Substitutions in a nanobody designed against SphR

The target was the alkaline phosphatase synthesis transcriptional regulatory protein SphR, possibly a single domain of it.

Target sequence: MAIRDGKTVDLTAKEYDLIELLMRNPRRVYSRENLMNVVWGYAYAGDYRTVDVHIRRLREKLEKNPAEPEYIMTKWGVGYYFKG

Starting nanobody, numbered sequentially along the chain: EVQLVESGGGLVQPGGSLRLSCTTSTSLSRFNIMGWYRQAPGKQRELVASIARKGLLFYADSMKGRFTISRDNARNTVFLEMNNLTTEDTAVYYCNAAADDDDGEGLEYWGQGTQVTVSS

Computed backbone of the complex, before any changes:
Amino acid sequence: MAIRDGKTVDLTAKEYDLIELLMRNPRRVYSRENLMNVVWGYAYAGDYRTVDVHIRRLREKLEKNPAEPEYIMTKWGVGYYFKG
Amino acid sequence: EVQLVESGGGLVQPGGSLRLSCTTSTSLSRFNIMGWYRQAPGKQRELVASIARKGLLFYADSMKGRFTISRDNARNTVFLEMNNLTTEDTAVYYCNAAADDDDGEGLEYWGQGTQVTVSS
Repeated sequence: MAIRDGKTVDLTAKEYDLIELLMRNPRRVYSRENLMNVVWGYAYAGDYRTVDVHIRRLREKLEKNPAEPEYIMTKWGVGYYFKG
Repeated sequence: EVQLVESGGGLVQPGGSLRLSCTTSTSLSRFNIMGWYRQAPGKQRELVASIARKGLLFYADSMKGRFTISRDNARNTVFLEMNNLTTEDTAVYYCNAAADDDDGEGLEYWGQGTQVTVSS
């Protein structure tokens, strides 16, 4: 469960696992493949765009302006990271 | 060097409350995120709660409504207020902090842990 500006923000299990992983290792850039393997599991054969969808949902829930994120950042060509 | 020192653990009866403290040797503003983890016997270490530098809070779903994380920047201290404790909350509680290094990789720091035992 996340709280932003004193308001509870509901996260799904995968959204929570994803942001927890990123937050534990600030500024470490995770590829879409790495995130898929760790959060969905190494045997998961899903589309890596699933990661992109979950990042978008996290930004919509956690960022003041999802188009200009402050927490959940993209490193183009590489992956995603938590800035803090 | 960064040191994290936990205190406030102990023996408490079911339904009771405890407040854990984690005092750091440096300003809390140096960390991107701080938090509390716990490890019960035979279980994996699990997140309890965390607080980001800019104030975003996270709680594990199993702690919902019973635990509160807070901080006092002037005293370099992060707190965990635990209420309505049950025997399932018995664990070693660890303070954790994460920050950037010079190369942009995360640095992670752990305290030694403080034992919380909930028993009648």

All structures and binding outcomes described here are computer predictions rather than measurements.

The first variant changed Tyr59 to Leu in the binder's CDR2, and predicted binding was greatly improved. Tyrosine had formed a main-chain hydrogen bond with target Met1 and rested against Ile3. Leucine kept both interactions and also packed against Met1, suggesting that a compact aliphatic side chain suited this hydrophobic stretch of strand. Binder Asp61 gained a hydrogen bond to target Tyr16, although framework contacts with Glu20 and Arg24 were lost. Leu59 was carried forward.

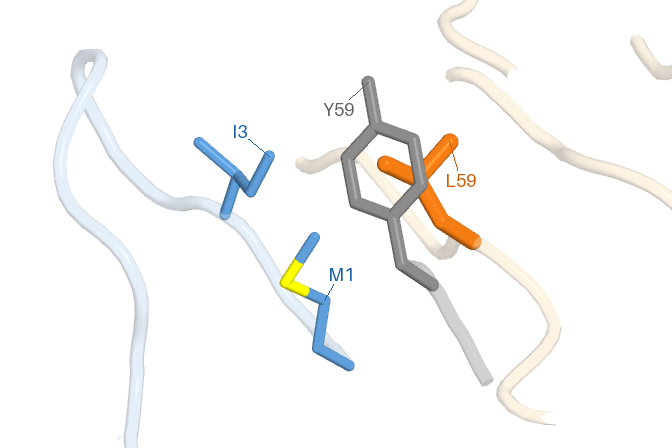
Tyr59 to Leu beside target Met1 and Ile3, with the old side chain in gray, the new one in orange and target residues in blue. Here and below, any dashes link polar atoms that lie close in one sampled model; the text counts only contacts that most of the models share.

Changing Ile33 to Thr in CDR1 gave a better predicted binder. Isoleucine had touched target Met23, Pro26 and Phe82, whereas threonine retained only Phe82. Meanwhile, binder Tyr37 and Leu47 made contact with target Arg24 and Met23, respectively, and binder Asn32 exchanged a hydrogen bond to Lys83 for contact with Gly84. The smaller residue may have let its neighbours settle more favorably. This variant became the best design so far.

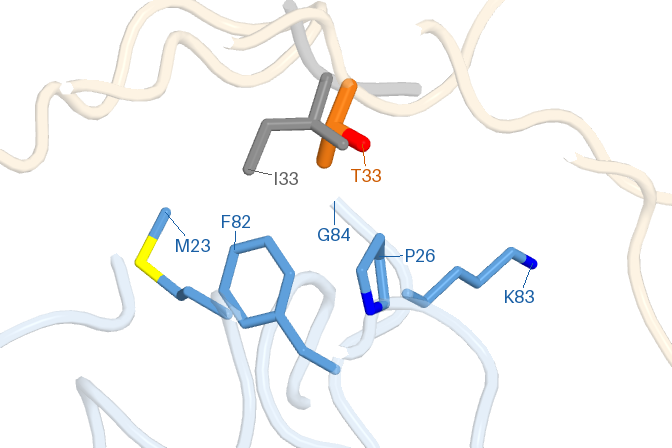
Ile33 to Thr, with target Met23, Pro26, Phe82, Lys83 and Gly84.

With Ala52 to Pro in CDR2, predicted affinity decreased sharply. Alanine had fitted against target Tyr71 and Gly84. Proline kept Tyr71 and formed a backbone hydrogen bond to it, but lost Gly84, and the binder's framework lost interactions with target Arg24. The rigid ring probably distorted a closely fitting loop, and Ala52 was retained.

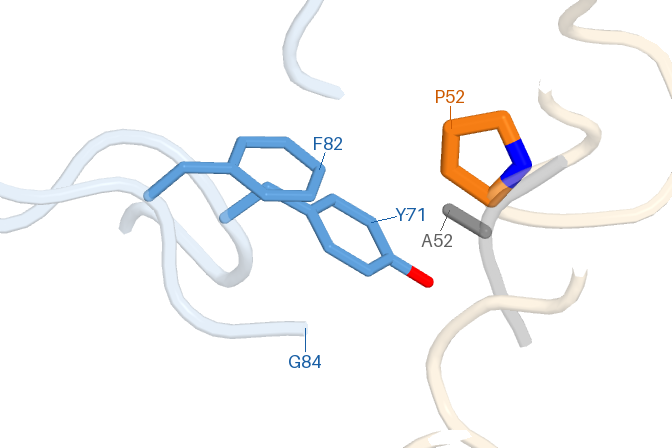
Ala52 to Pro, with target Tyr71, Phe82 and Gly84.

Leu57 to Ile, also in CDR2, was predicted to be harmful. Both residues lay against target Ile3 and shared main-chain hydrogen bonding with it, and only modest gains and losses occurred elsewhere. The contacts did not explain the decline, though branching nearer the backbone may have fitted less well. Leucine stayed.

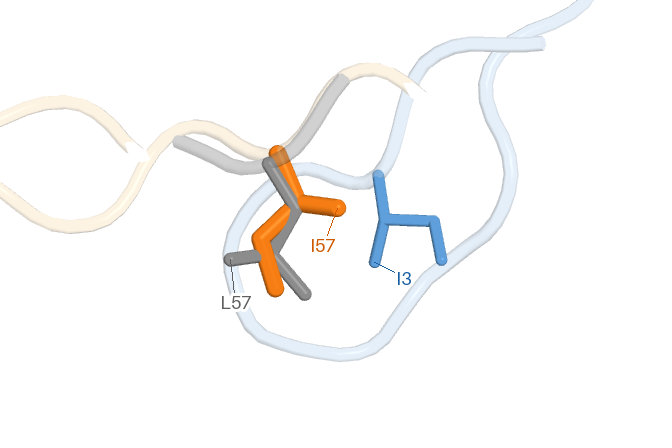
Leu57 to Ile next to target Ile3.

In CDR3, Asp100 to Tyr reduced predicted binding. Aspartate had formed a salt bridge with target Arg27. Tyrosine gave this up to lie against Pro26, Arg27, Tyr81 and Lys83 and hydrogen bond to the Pro26 backbone. Binder Glu108 now paired with Arg27, while binder Gly104 lost its hydrogen bond to it. The broader contact apparently did not compensate for removing an acid beside this basic loop, and the substitution was dropped.

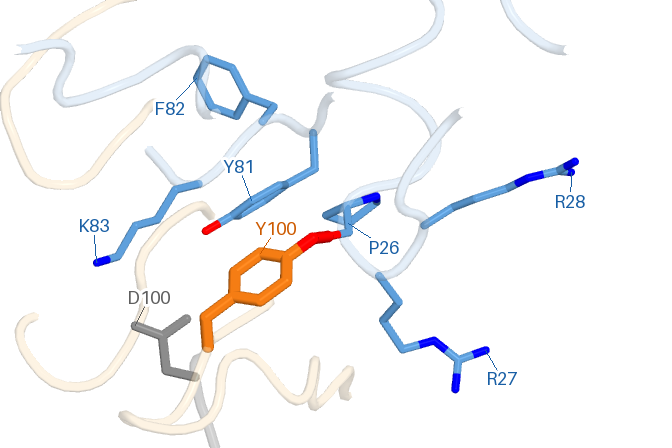
Asp100 to Tyr among target Pro26, Arg27, Arg28, Tyr81, Phe82 and Lys83.

Predicted binding was essentially unchanged by Lys54 to Met in CDR2. Methionine preserved the lysine's packing against target Glu70 and Tyr71 but could not form its salt bridge with Glu70. The charge pair therefore seemed to add little, as is common for solvent-exposed salt bridges. The best design so far kept Lys54.

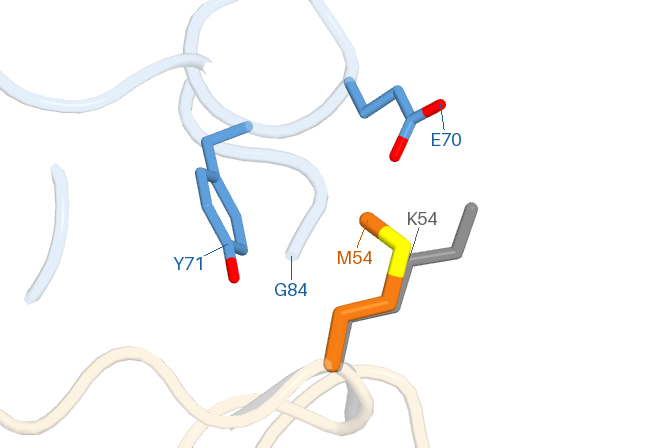
Lys54 to Met, with target Glu70, Tyr71 and Gly84.

The variant carrying Leu56 to Phe in CDR2 was expected to be a weaker binder. Leucine had nestled among target Arg4, Leu62, Tyr71 and Phe82, with a backbone hydrogen bond to Tyr71. Phenylalanine reached Met23 but lost both interactions with Tyr71, and framework contacts with target Arg24 also disappeared. This largely hydrophobic pocket appeared better matched to leucine, which was kept.

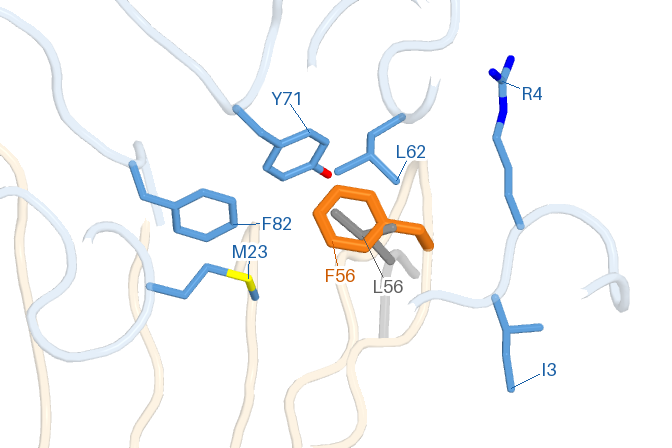
Leu56 to Phe, surrounded by target Ile3, Arg4, Met23, Leu62, Tyr71 and Phe82.

Ala52 to Val produced a much poorer predicted binder and was discarded. No reliable bound arrangement emerged, so valine's contacts could not be compared with those of alanine at target Tyr71 and Gly84. Together with the proline result, this suggested that the site had little room for more than a methyl group.

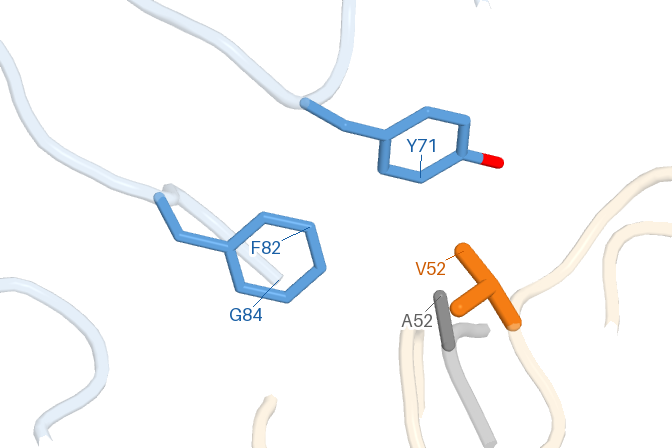
Ala52 to Val near target Tyr71, Phe82 and Gly84.

Gly55 to Val, in CDR2, greatly reduced predicted binding. Glycine had only grazed target Ile3 and Tyr71, yet with valine the nanobody could not be placed on the target with confidence. Glycine can adopt backbone angles unfavorable to other residues, and the loop may have needed that freedom or the absence of a side chain. Gly55 remained.

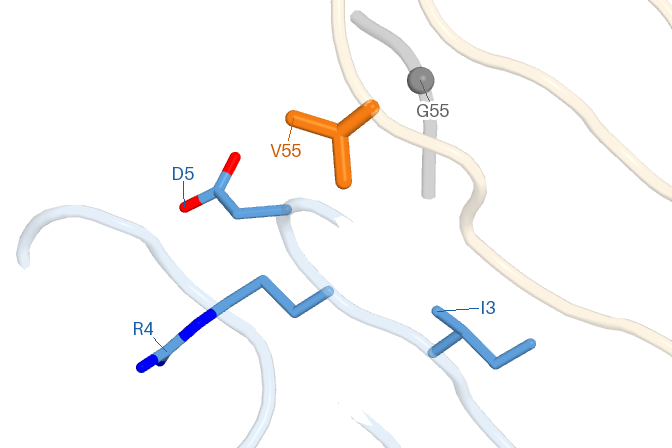
Gly55 to Val, with target Ile3, Arg4 and Asp5.

The nearby substitution Arg53 to His was predicted to be harmless. Neither side chain made a persistent contact with the target, which plausibly accounted for the indifference. With nothing gained, it was not carried forward.

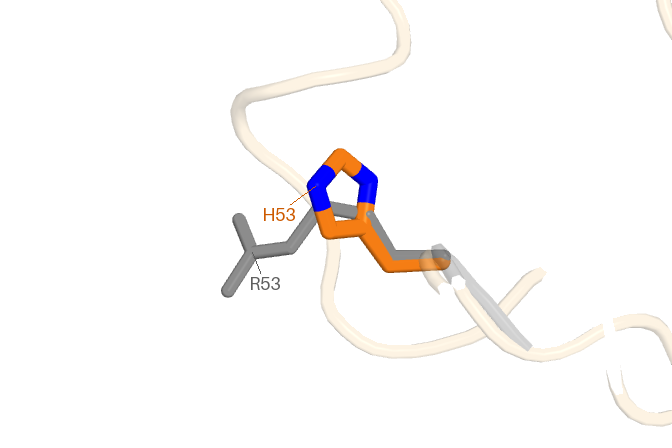
Arg53 to His, with no target residue close enough to be drawn.

Predicted affinity decreased steeply when Phe58 was changed to Met in CDR2. The aromatic ring had lain against Tyr16, Glu20 and Met23 on a target helix. Methionine kept Tyr16 and Met23, lost Glu20 and reached Ala2, Leu11 and Ile19, while the whole binder shifted and its CDR1 contacts were rearranged. A flat, rigid ring probably fixed the orientation better than a flexible chain, even one touching more residues. Phe58 was retained.

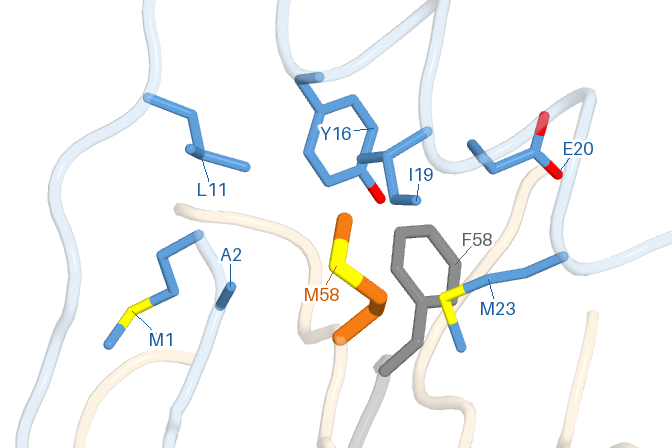
Phe58 to Met, with target Ala2, Leu11, Tyr16, Ile19, Glu20 and Met23 among the residues drawn.

Ala99 to Gly in CDR3 increased predicted affinity. Alanine had made no lasting target contact, and glycine only brushed Pro26 and Arg27. Elsewhere, binder Asn32 and Thr33 both came against target Pro26, and Asn32 regained its hydrogen bond to the Lys83 backbone, although it left Gly84 and binder Tyr37 left target Arg24. The benefit was probably indirect, with a smaller, more flexible residue letting CDR1 settle onto Pro26. This variant became the best design so far.

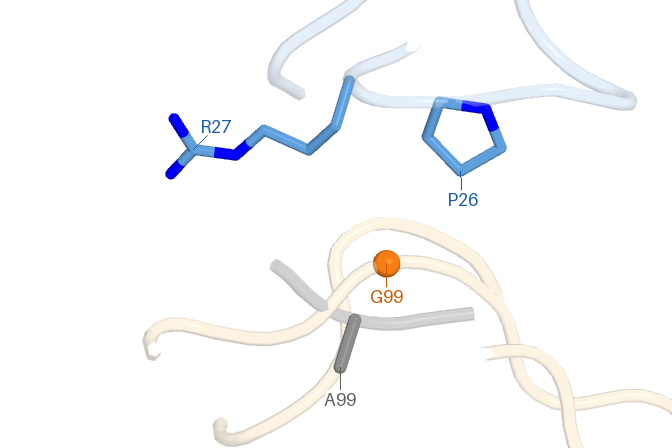
Ala99 to Gly near target Pro26 and Arg27, with the old binder laid onto the new pose.

Asn32 to Glu in CDR1 left predicted binding about the same. Asparagine had contacted target Pro26 and Lys83 and hydrogen bonded to Arg27 and the Lys83 backbone. Glutamate lay against all of these residues but hydrogen bonded to the Gly84 backbone instead, and formed no salt bridge despite its basic neighbours. One set of polar contacts seemed to replace another, and Asn32 was kept.

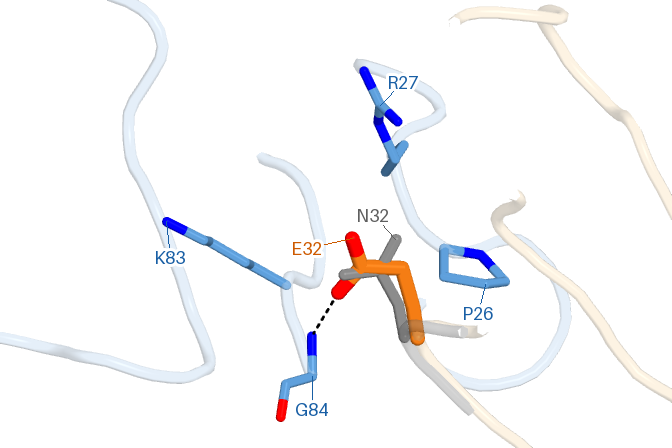
Asn32 to Glu, with target Pro26, Arg27, Lys83 and Gly84.

Changing Asp103 to Phe in CDR3 was likewise neutral for predicted binding. Neither residue engaged the target consistently, so even this large change in chemistry apparently went unfelt at the interface. It was not adopted.

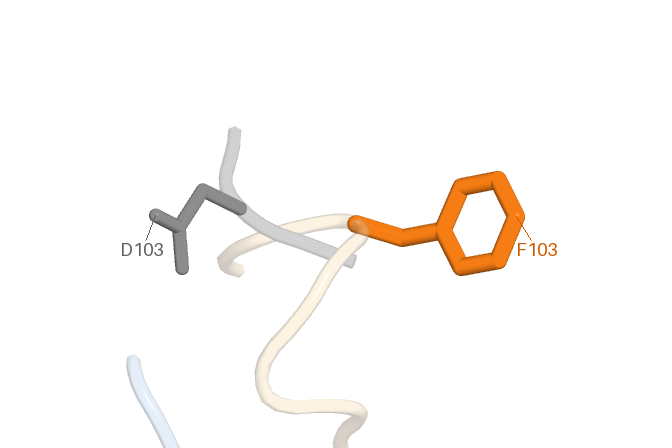
Asp103 to Phe, with the old binder laid onto the new pose and no target residue near enough to be drawn.

Thr33 to Phe was predicted to be very harmful. In the best design so far, threonine hydrogen bonded to the backbone of target Met23 and sat against Pro26 and Phe82. The phenylalanine variant yielded no trustworthy complex. Given that threonine had also outperformed isoleucine, the space probably favored a small residue, perhaps helped by its hydroxyl. Thr33 stayed.

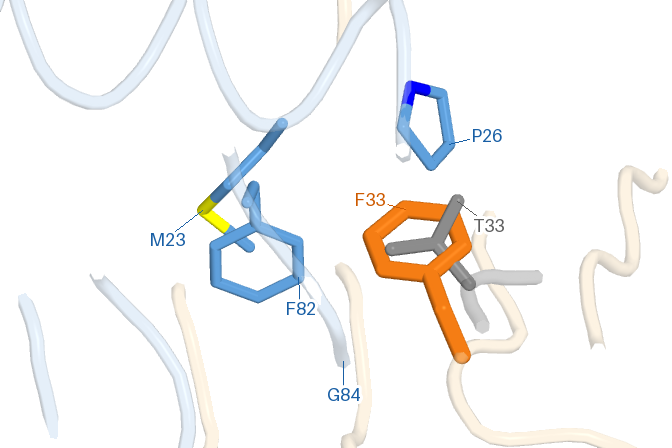
Thr33 to Phe, with target Met23, Pro26, Phe82 and Gly84.

With Gly55 to Ile, the nanobody was expected to be a far weaker binder. Glycine's slight contact with target Ile3 and Tyr71 gave way to an uncertain placement, as it had with valine. Both replacements branch close to the backbone and could have crowded or strained the loop. The variant was set aside.

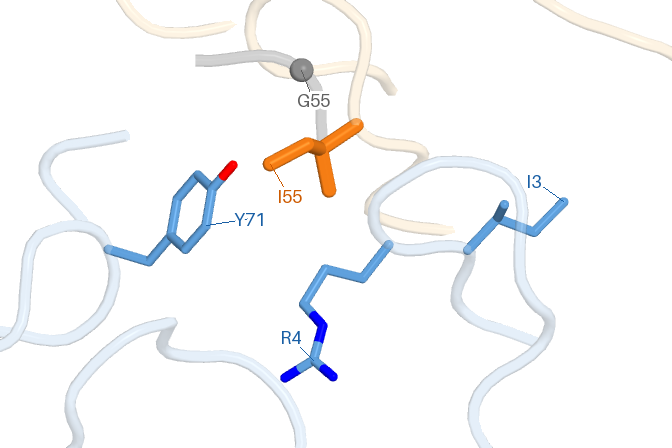
Gly55 to Ile, laid onto the earlier design's pose beside target Ile3, Arg4 and Tyr71.

Ala98 to Met in CDR3 made no appreciable difference to predicted affinity. Both residues touched target Pro26, and the longer side chain found no further partner. Alanine evidently supplied the useful contact already, and it was retained.

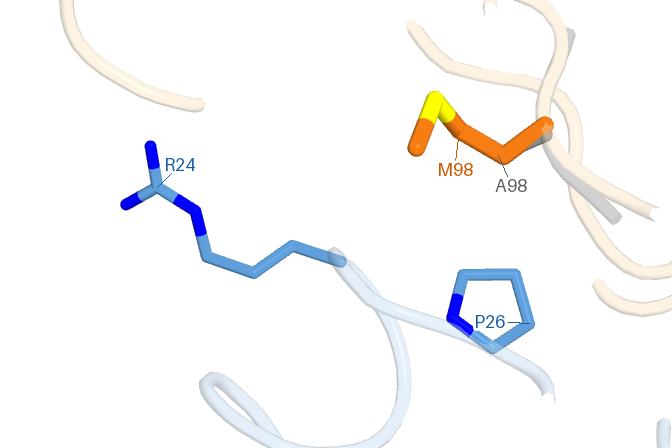
Ala98 to Met beside target Arg24 and Pro26.

Gly55 to Gln gave a far poorer predicted binder and was also dropped. Where glycine had lightly touched target Ile3 and Tyr71, glutamine again left the binding arrangement unresolved. Since glutamine is polar and unbranched near the backbone, neither hydrophobicity nor branching could explain all the results here. A need for glycine's small size or backbone freedom fitted them better.

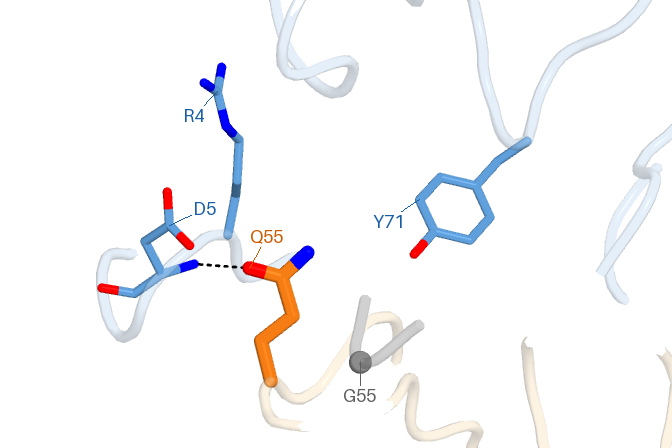
Gly55 to Gln, with target Arg4, Asp5 and Tyr71.

The best design overall combined Tyr59 to Leu, Ile33 to Thr and Ala99 to Gly. It had a confidently modelled interface and was expected to be a much stronger binder than the starting nanobody.

Final sequence: EVQLVESGGGLVQPGGSLRLSCTTSTSLSRFNTMGWYRQAPGKQRELVASIARKGLLFLADSMKGRFTISRDNARNTVFLEMNNLTTEDTAVYYCNAAGDDDDGEGLEYWGQGTQVTVSS

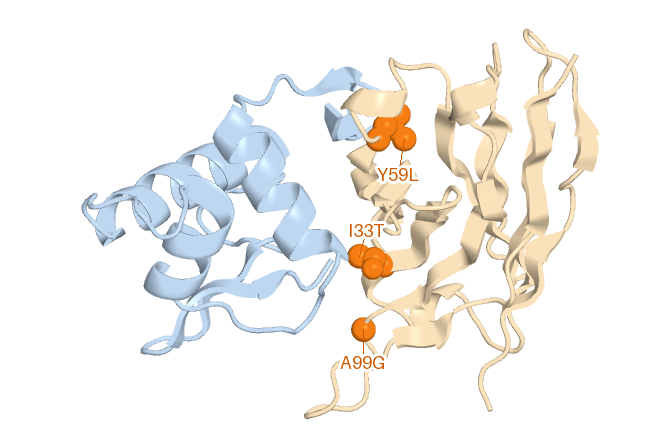
The whole final complex, with the target in pale blue, the binder in pale orange and the side chains that differ from the start as orange spheres.

Overall, the predictions favored an interface carried mainly by CDR2. Binder positions 57 and 59 paired through their backbones with target Ile3 and Met1, and leucine was the preferred side chain tested at both. Leu56 suited the pocket formed by target Arg4, Leu62, Tyr71 and Phe82, while position 58 favored an aromatic ring against the helix bearing Tyr16, Ile19, Glu20 and Met23. Around the target's Pro26 and Arg27 loop, the predictions favored a small, polar threonine at binder position 33, glycine at 99 and aspartate over tyrosine at 100. Positions 32, 53, 54, 98 and 103 tolerated the replacements tried without gaining from them.

The changes to avoid, according to these predictions, were larger residues at Ala52 and Gly55, aromatic bulk at 33 or 56, isoleucine at 57 and a flexible chain in place of Phe58. The target appeared to reward closely fitted hydrophobic side chains, supported by small residues that let the loops settle, more than it rewarded additional contact.